Side-chain changes in a nanobody designed against RelE

The target is the bacterial addiction module toxin RelE: MITYDLTTHADRQLRKLPIDLQRRIIKKIKFYIATDNPLYFADSIKGEAGKIYRFRIGNWRVICDWIDKNGGHIQILNIKPRPHAY

The starting nanobody, numbered sequentially along its chain, is: EVQLVESGGGLVQAGGFLRLSCELRGSTVSSYYTAWFRQAPGKEREFVAGMDSDGDSVEFVKGRFTISRDNAKSTVYLQMSSLKPEDTAIYFCARITGTPSSYPGKVGFYWGRGTQVTVSS

Predicted structure:
């Protein structure tokens, strides 16, 4: 079973968003986990040994670690607007 | 008392078509994530297709399987085309156990009993 959480920093970033956007981001992350293959929806960042990933949810980017323990774990590190979002 | 009842399975020739149905009893389809999984003999259960509460879908069997739903009938469908012998499996309907937007939480499912699909060469 894949689990997820947010760092304190990412949780603070999420809580600053309008509530509808907070819900949309959480709904999409939970949907990706529900497919039992959430990284299918992510890009790999920097080519590190596969531990930093980015999901695209609307005009927002959700940056995560992947921890390959106990069936997998996604830790959300940052929630950022896309670079060209106004 | 959420119950998921699959139907529409059977024996079909390679290249054929089949539509699976899953009626959700005691639940709506529009408020939850729903999905189809399959399990072939000796293999782990695998995700096939899913639909989120907003009606956005994903299909891992690209170009051949399509998920859809009928909110009024509380039913989820899997349209299967160009069937191959490797699609032979028990197909399970599933609904997420919790509210899609709730945080934090685990992702779990209510499961149907499954329907057998057998594709002959």
């Amino acid at each position: 079973m894949i689990t997820y959480d947010l760092t304190t920093h990412a949780d603070r970033q999420l809580r600053k968003l309008p509530i509808d956007l907070q819900r949309r981001i959480i709904k999409k992350i939970k949907f990706y986990i529900a497919t039992d293959n959430p990284l299918y929806f992510a890009d790999s960042i920097k080519g590190e040994a596969g531990k930093i990933y980015r999901f695209r949810i609307g005009n927002w980017r959700v940056i995560c670690d992947w921890i390959d323990k106990n069936g997998g774990h996604i830790q959300i590190l940052n929630i950022k607007p896309r670079p060209h979002a106004y | 008392e959420v119950q998921l009842v699959e139907s529409g399975g059977g024996l079909v020739q390679a290249g054929g078509f089949l539509r699976l149905s899953c009626e959700l009893r005691g639940s709506t389809v529009s408020s939850y994530y729903t999905a189809w999984f399959r399990q072939a003999p000796g293999k782990e259960r695998e995700f096939v297709a899913g639909m989120d509460s907003d009606g956005d879908s994903v299909e891992f069997v690209k170009g051949r399987f399509t998920i859809s739903r009928d909110n009024a009938k509380s039913t989820v469908y899997l349209q299967m085309s160009s069937l191959k012998p490797e699609d032979t499996a028990i197909y399970f309907c599933a609904r997420i156990t919790g509210t899609p937007s709730s945080y934090p939480g685990k992702v779990g499912f209510y499961w149907g009993r499954g329907t057998q699909v057998t594709v002959s060469s």

All structures and outcomes described here are computed predictions for the binding interface, not measurements.

1. The variant Y33M replaces a CDR1 tyrosine that lies against the target's Lys27, Lys30 and Phe31 and hydrogen-bonds to the Lys27 backbone. Predicted affinity is higher, and this variant becomes the parent. Met33 rests on Phe31 and Ala34 of the target helix, while the binder's Ser53 gains a hydrogen bond to Lys27. A flexible nonpolar chain probably suits this hydrophobic patch and leaves room for its neighbours.

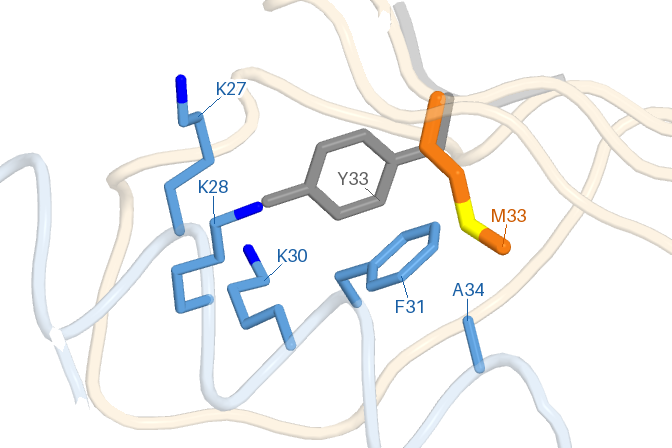
Y33M beside Lys27, Lys30, Phe31 and Ala34, with the old side chain gray, the new one orange and target residues blue. Only one of the repeated predictions is pictured each time, with dashes for its possible hydrogen bonds; only those that persist from model to model count as bonds in the text.

2. In CDR2, D54W removes an aspartate that forms a salt bridge with the target's Lys27. The change is expected to reduce affinity. Trp54 lies along the target's Arg24, Lys27 and Lys28, but the binder's Ser53 loses its hydrogen bond. In this parent, the added surface apparently does not repay the lost polar contacts with Lys27.

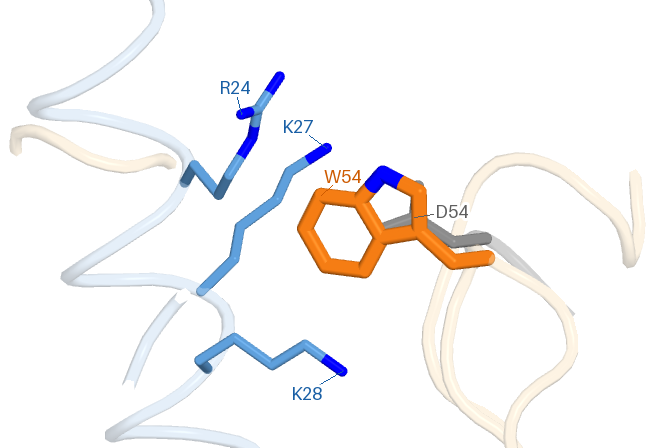
D54W with the target's Arg24, Lys27 and Lys28.

3. Y103I+P104V alters CDR3, where Tyr103 contacts the target's Leu6, Leu14 and Ile26 and hydrogen-bonds to Asp11, and Pro104 grazes Tyr4. Predicted binding is reduced. Ile103 only brushes the target, and Val104 adds little. The loss of tyrosine's reach and hydroxyl is a plausible cause, although the changes are not separated.

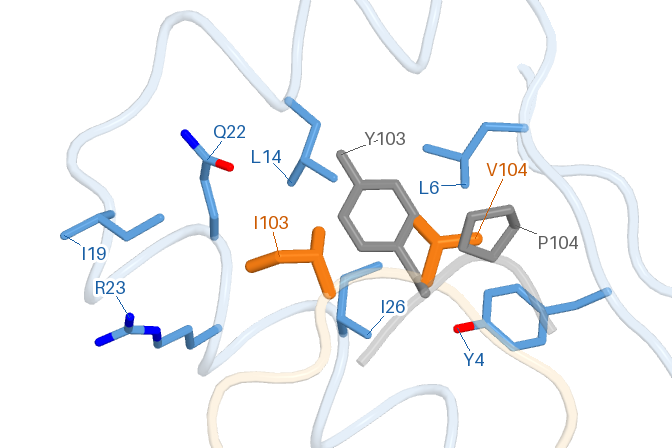
Y103I+P104V near the target's Tyr4, Leu6, Leu14 and Ile26.

4. P100I+F109R replaces CDR3 residues that rest on the target's Lys27 and Ala34, respectively. This variant is predicted to bind more weakly. Arg109 forms a salt bridge with the target's Asp36, but Ile100 makes only glancing contact, and the binder's Met33 leaves Ala34. Looser contact along the helix may outweigh the new charge pair.

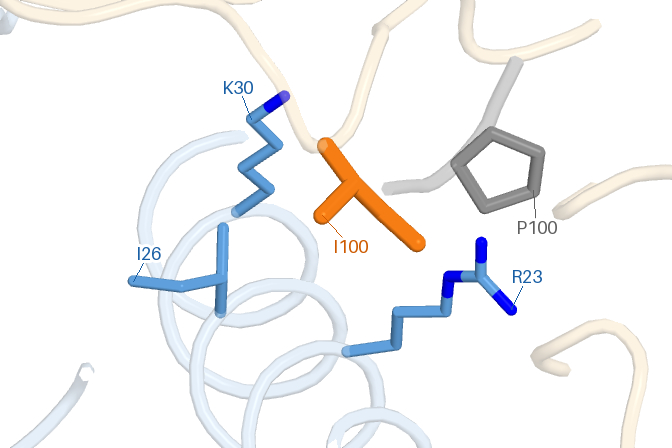
P100I near the target's Arg23, Ile26 and Lys30, with the old binder laid onto the new pose.

5. Y103R puts a positive charge in place of the tyrosine that meets the target's Leu6, Leu14, Ile26 and Asp11. The predicted effect is negative. Arg103 sits near the target's Arg15, and the binder's Ser102 loses hydrogen bonds to Tyr4 and Lys30. Repulsion probably compounds the loss of aromatic packing.

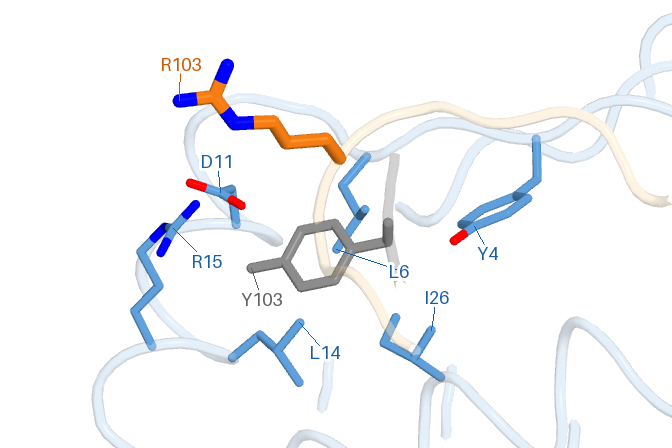
Y103R among the target's Leu6, Asp11, Leu14, Arg15 and Ile26.

6. V58W enlarges a CDR2 valine seated against the target's Phe31 and Phe41. Predicted affinity is much lower. Trp58 keeps these partners and also reaches Tyr40, while the binder's Phe60 loses contact with Asn37. The indole is probably too bulky for a site that valine already fills.

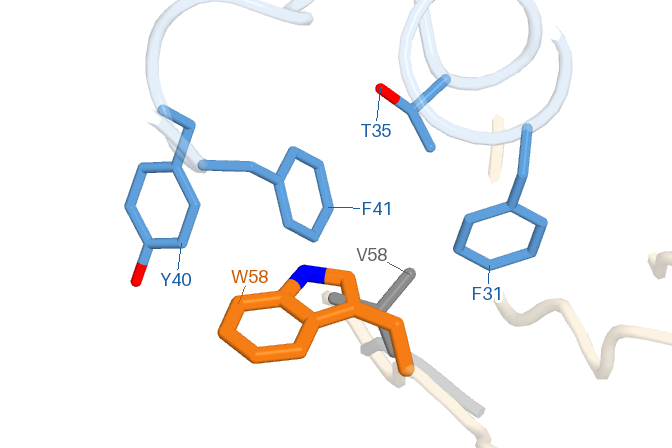
V58W with the target's Phe31, Thr35, Tyr40 and Phe41.

7. F109R is next made alone, removing the ring that covers the target's Ala34. Predicted binding is reduced. Arg109 still touches Ala34, hydrogen-bonds to its backbone and pairs with Asp36, but the binder's Pro100, Ser101 and Ser102 lose contacts. Exposed polar bonds compete with water and may be worth less here than a nonpolar cover.

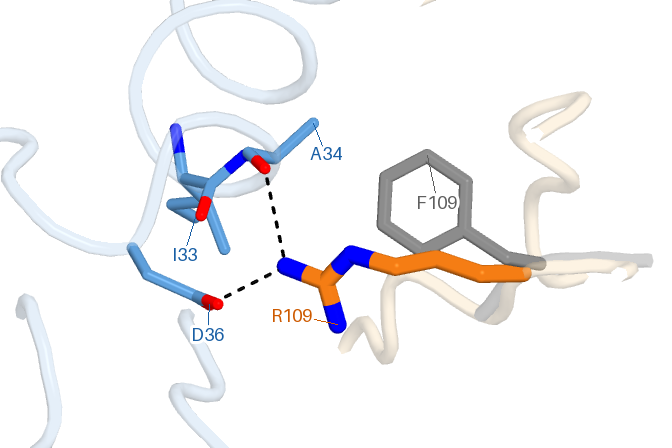
F109R beside the target's Ile33, Ala34 and Asp36.

8. S101H changes a CDR3 serine that touches the target's Arg23. Predicted binding is essentially unchanged, and the parent is retained. His101 meets the same arginine, which suggests that the larger side chain is tolerated but finds nothing more to grip.

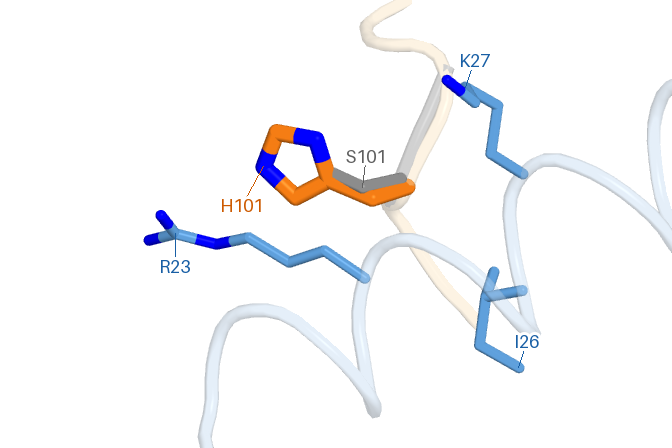
S101H near the target's Arg23, Ile26 and Lys27.

9. S102W+Y103W replaces the serine that hydrogen-bonds to the target's Tyr4 and Lys30, along with the tyrosine that contacts Leu6, Asp11, Leu14 and Ile26. The pair is expected to reduce affinity. Trp102 settles against the target's Ile19, Gln22 and Ile26, whereas Trp103 merely skims Tyr4. The adjacent large rings seem to rearrange the loop at the expense of its hydrogen bonds.

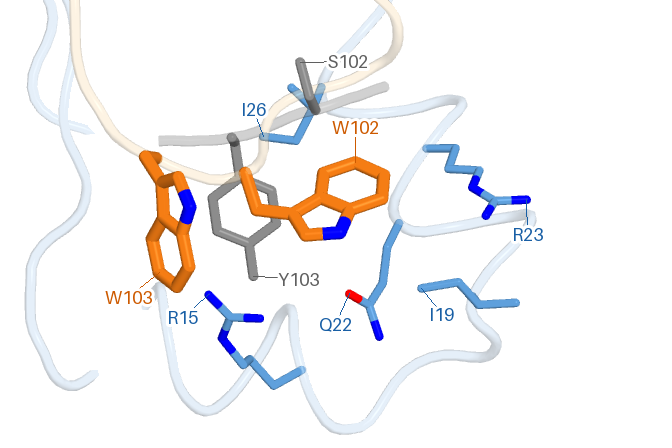
S102W+Y103W near the target's Ile19, Gln22 and Ile26, with the old binder laid onto the new pose.

10. I96E introduces an acid at a CDR3 position that scarcely reaches the target's Lys30. The variant is predicted to bind more tightly and becomes the parent, keeping Y33M. Glu96 forms a salt bridge with Lys30, the likely source of the gain. The loop also resettles: Thr99, Pro100 and Ser101 lose contacts with the target helix, while Gly105 gains a backbone hydrogen bond to Tyr4 in the target's first strand.

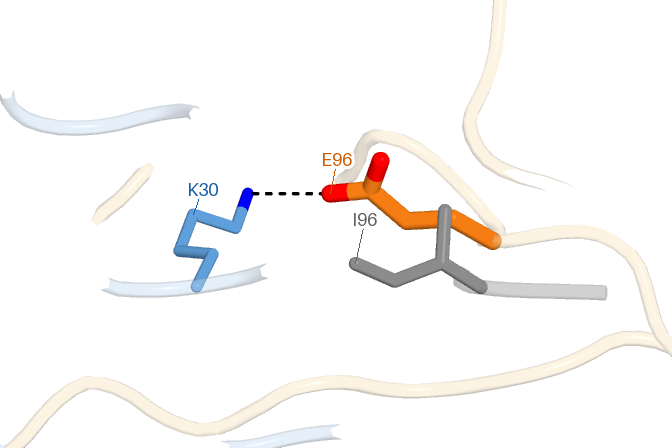
I96E with the target's Lys30.

11. Y103D substitutes an acid for the tyrosine, which in this parent lies along the target's Tyr4, Asp5 and Leu6. Predicted affinity is lower. Asp103 finds no stable partner, and the binder's Glu96 loses its bridge to Lys30. The ring may therefore help position the loop as well as cover the strand.

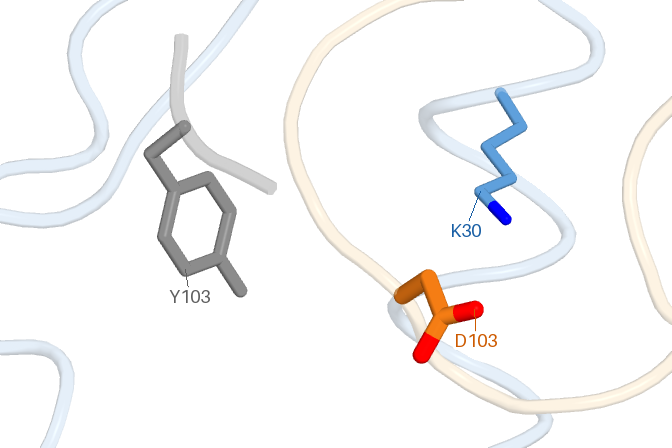
Y103D and the target's Lys30, with the old binder laid onto the new pose.

12. Y103K places a long basic chain where the tyrosine meets the same target residues, Tyr4 to Leu6. The predicted effect is negative. Lys103 makes no lasting contact with the target. Since neither charge replaces tyrosine, lost packing is the simplest explanation.

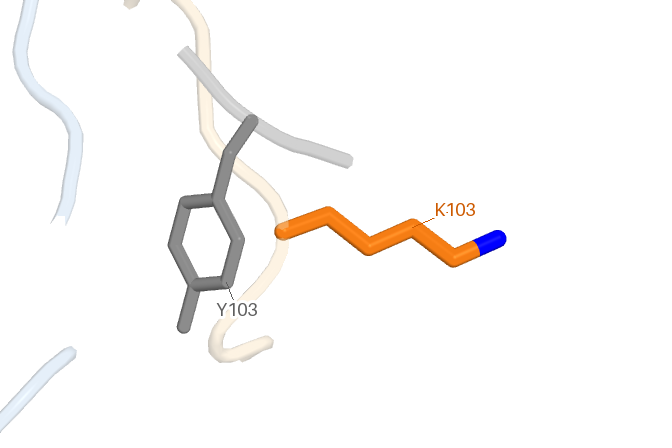
Y103K, with no target residue close enough to be drawn.

13. S53G removes the CDR2 hydroxyl that hydrogen-bonds to the target's Lys27. The variant is predicted to bind more weakly. Gly53 has no persistent contact, and no other contact changes, suggesting that a side chain engaging Lys27 is useful here.

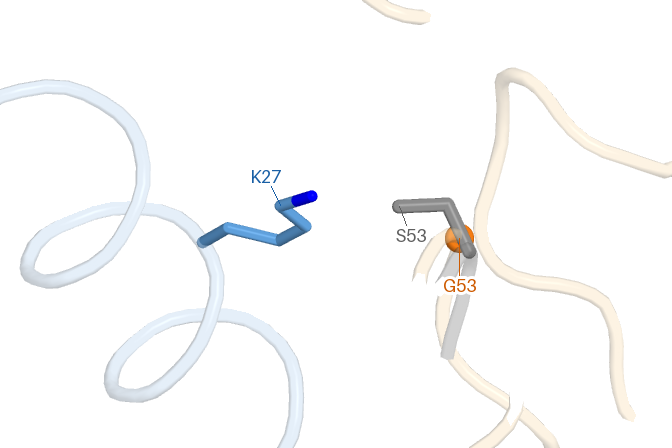
S53G beside the target's Lys27.

14. G105T+V107L changes the CDR3 glycine that hydrogen-bonds to the backbone of the target's Tyr4 and the valine that rests on Lys30 and Ile33. Predicted binding is greatly reduced. Thr105 loses the backbone bond, and Leu107 shifts to Ile33 and Ala34. A branched residue may be unable to adopt glycine's conformation, though either change could be responsible.

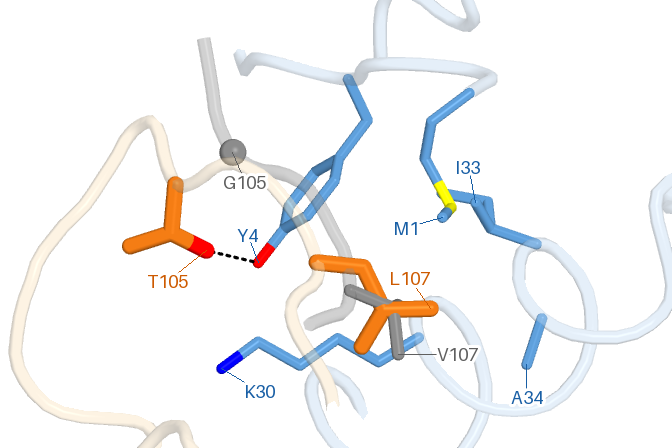
G105T+V107L with the target's Tyr4, Lys30, Ile33 and Ala34.

15. G50A adds a methyl group at a CDR2 position in marginal contact with the target's Phe31. It is expected to reduce affinity. Ala50 now sits against Phe31 and no contact is lost, so the contacts do not explain the result.

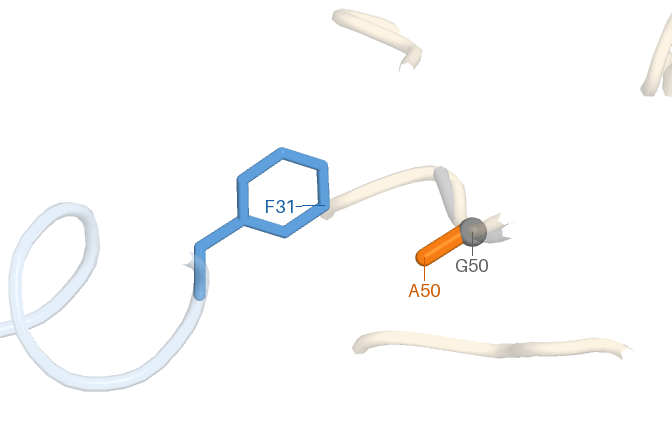
G50A next to the target's Phe31.

16. S53I+D54W gives up the serine's hydrogen bond and the aspartate's salt bridge to the target's Lys27. Predicted binding is improved, and the variant becomes the parent. Ile53 lies against Lys27, and Trp54 spans Arg24, Lys27 and Lys28, probably covering the nonpolar stems of these basic residues. D54W alone was unfavourable in an earlier parent, so its value appears to depend on context. Ile53 may complete the patch, but it is not tested alone, and Glu96 is also now present.

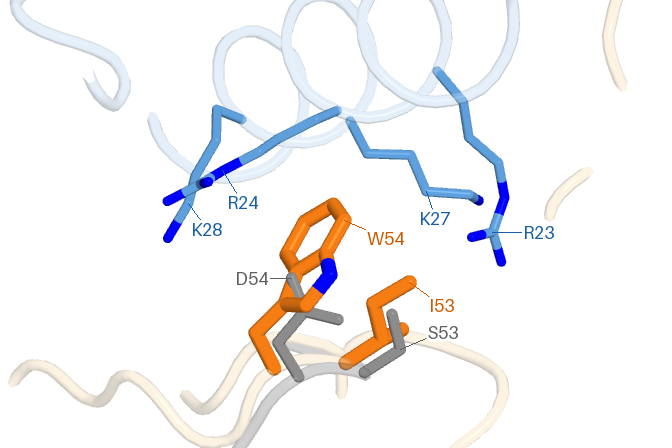
S53I+D54W with the target's Arg24, Lys27 and Lys28.

17. D52P+P104F replaces a CDR2 aspartate that pairs with the target's Lys28 and touches Phe31, and a CDR3 proline that contacts Thr3. Predicted affinity is far lower. Pro52 retains Phe31 and Phe104 meets Asp5, but neither Pro52 nor the binder's Asp56 now pairs with Lys28, and Tyr103 leaves Tyr4. Lost charge pairing is a likely contributor, although both loops are disturbed.

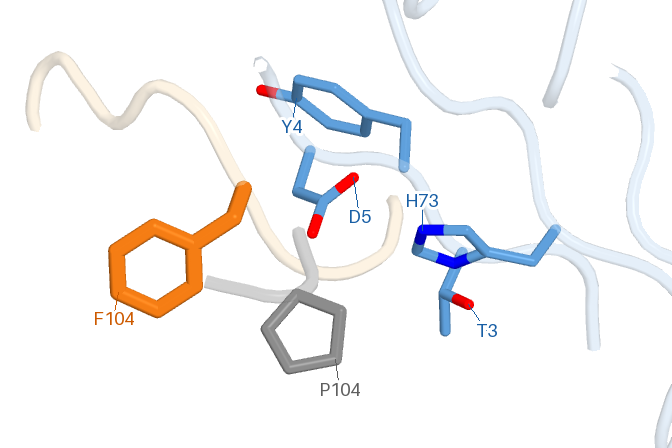
P104F near the target's Thr3, Tyr4, Asp5 and His73.

The best design is variant 16, Y33M+S53I+D54W+I96E, which has a confidently modelled interface and much higher predicted affinity than the starting nanobody: EVQLVESGGGLVQAGGFLRLSCELRGSTVSSYMTAWFRQAPGKEREFVAGMDIWGDSVEFVKGRFTISRDNAKSTVYLQMSSLKPEDTAIYFCARETGTPSSYPGKVGFYWGRGTQVTVSS

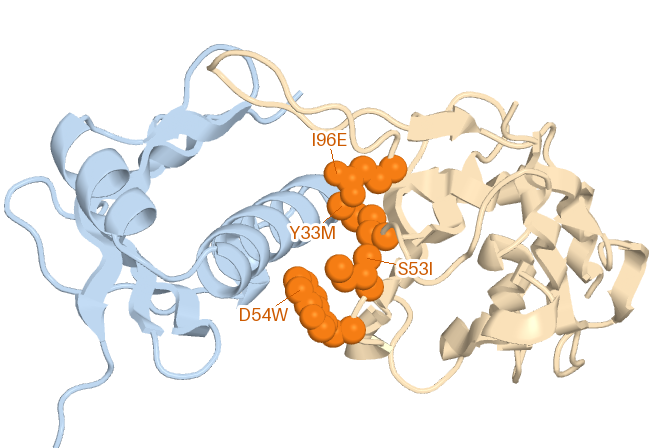
The final complex, with the target pale blue, the binder pale orange and side chains that differ from the start as orange spheres.

The predictions favor a binder that combines charge pairing with close nonpolar cover of the target helix from Arg24 to Thr35. Acids suit the target's Lys28 and Lys30, supplied by the binder's Asp52, Asp56 and Glu96, while Ile53 and Trp54 together cover the region around Lys27. The target's Phe31, Ile33, Ala34 and Phe41 are best met by hydrophobic side chains of fitting size: Met33, Val58, Val107 and Phe109. Framework residues Phe47, Phe60 and Lys62 extend the interface over the target's Thr35, Asn37 and Tyr40. Along the target's first strand, the models favor tyrosine at binder position 103 and the backbone hydrogen bond from Gly105 to Tyr4.

Changes to avoid, on these predictions, are added bulk at binder positions 50 and 58, a charge at 103, arginine at 109, glycine at 53, and tryptophan at 54 without its accompanying changes. Asp52 and Gly105 are also best retained, although the evidence for each comes only from paired changes.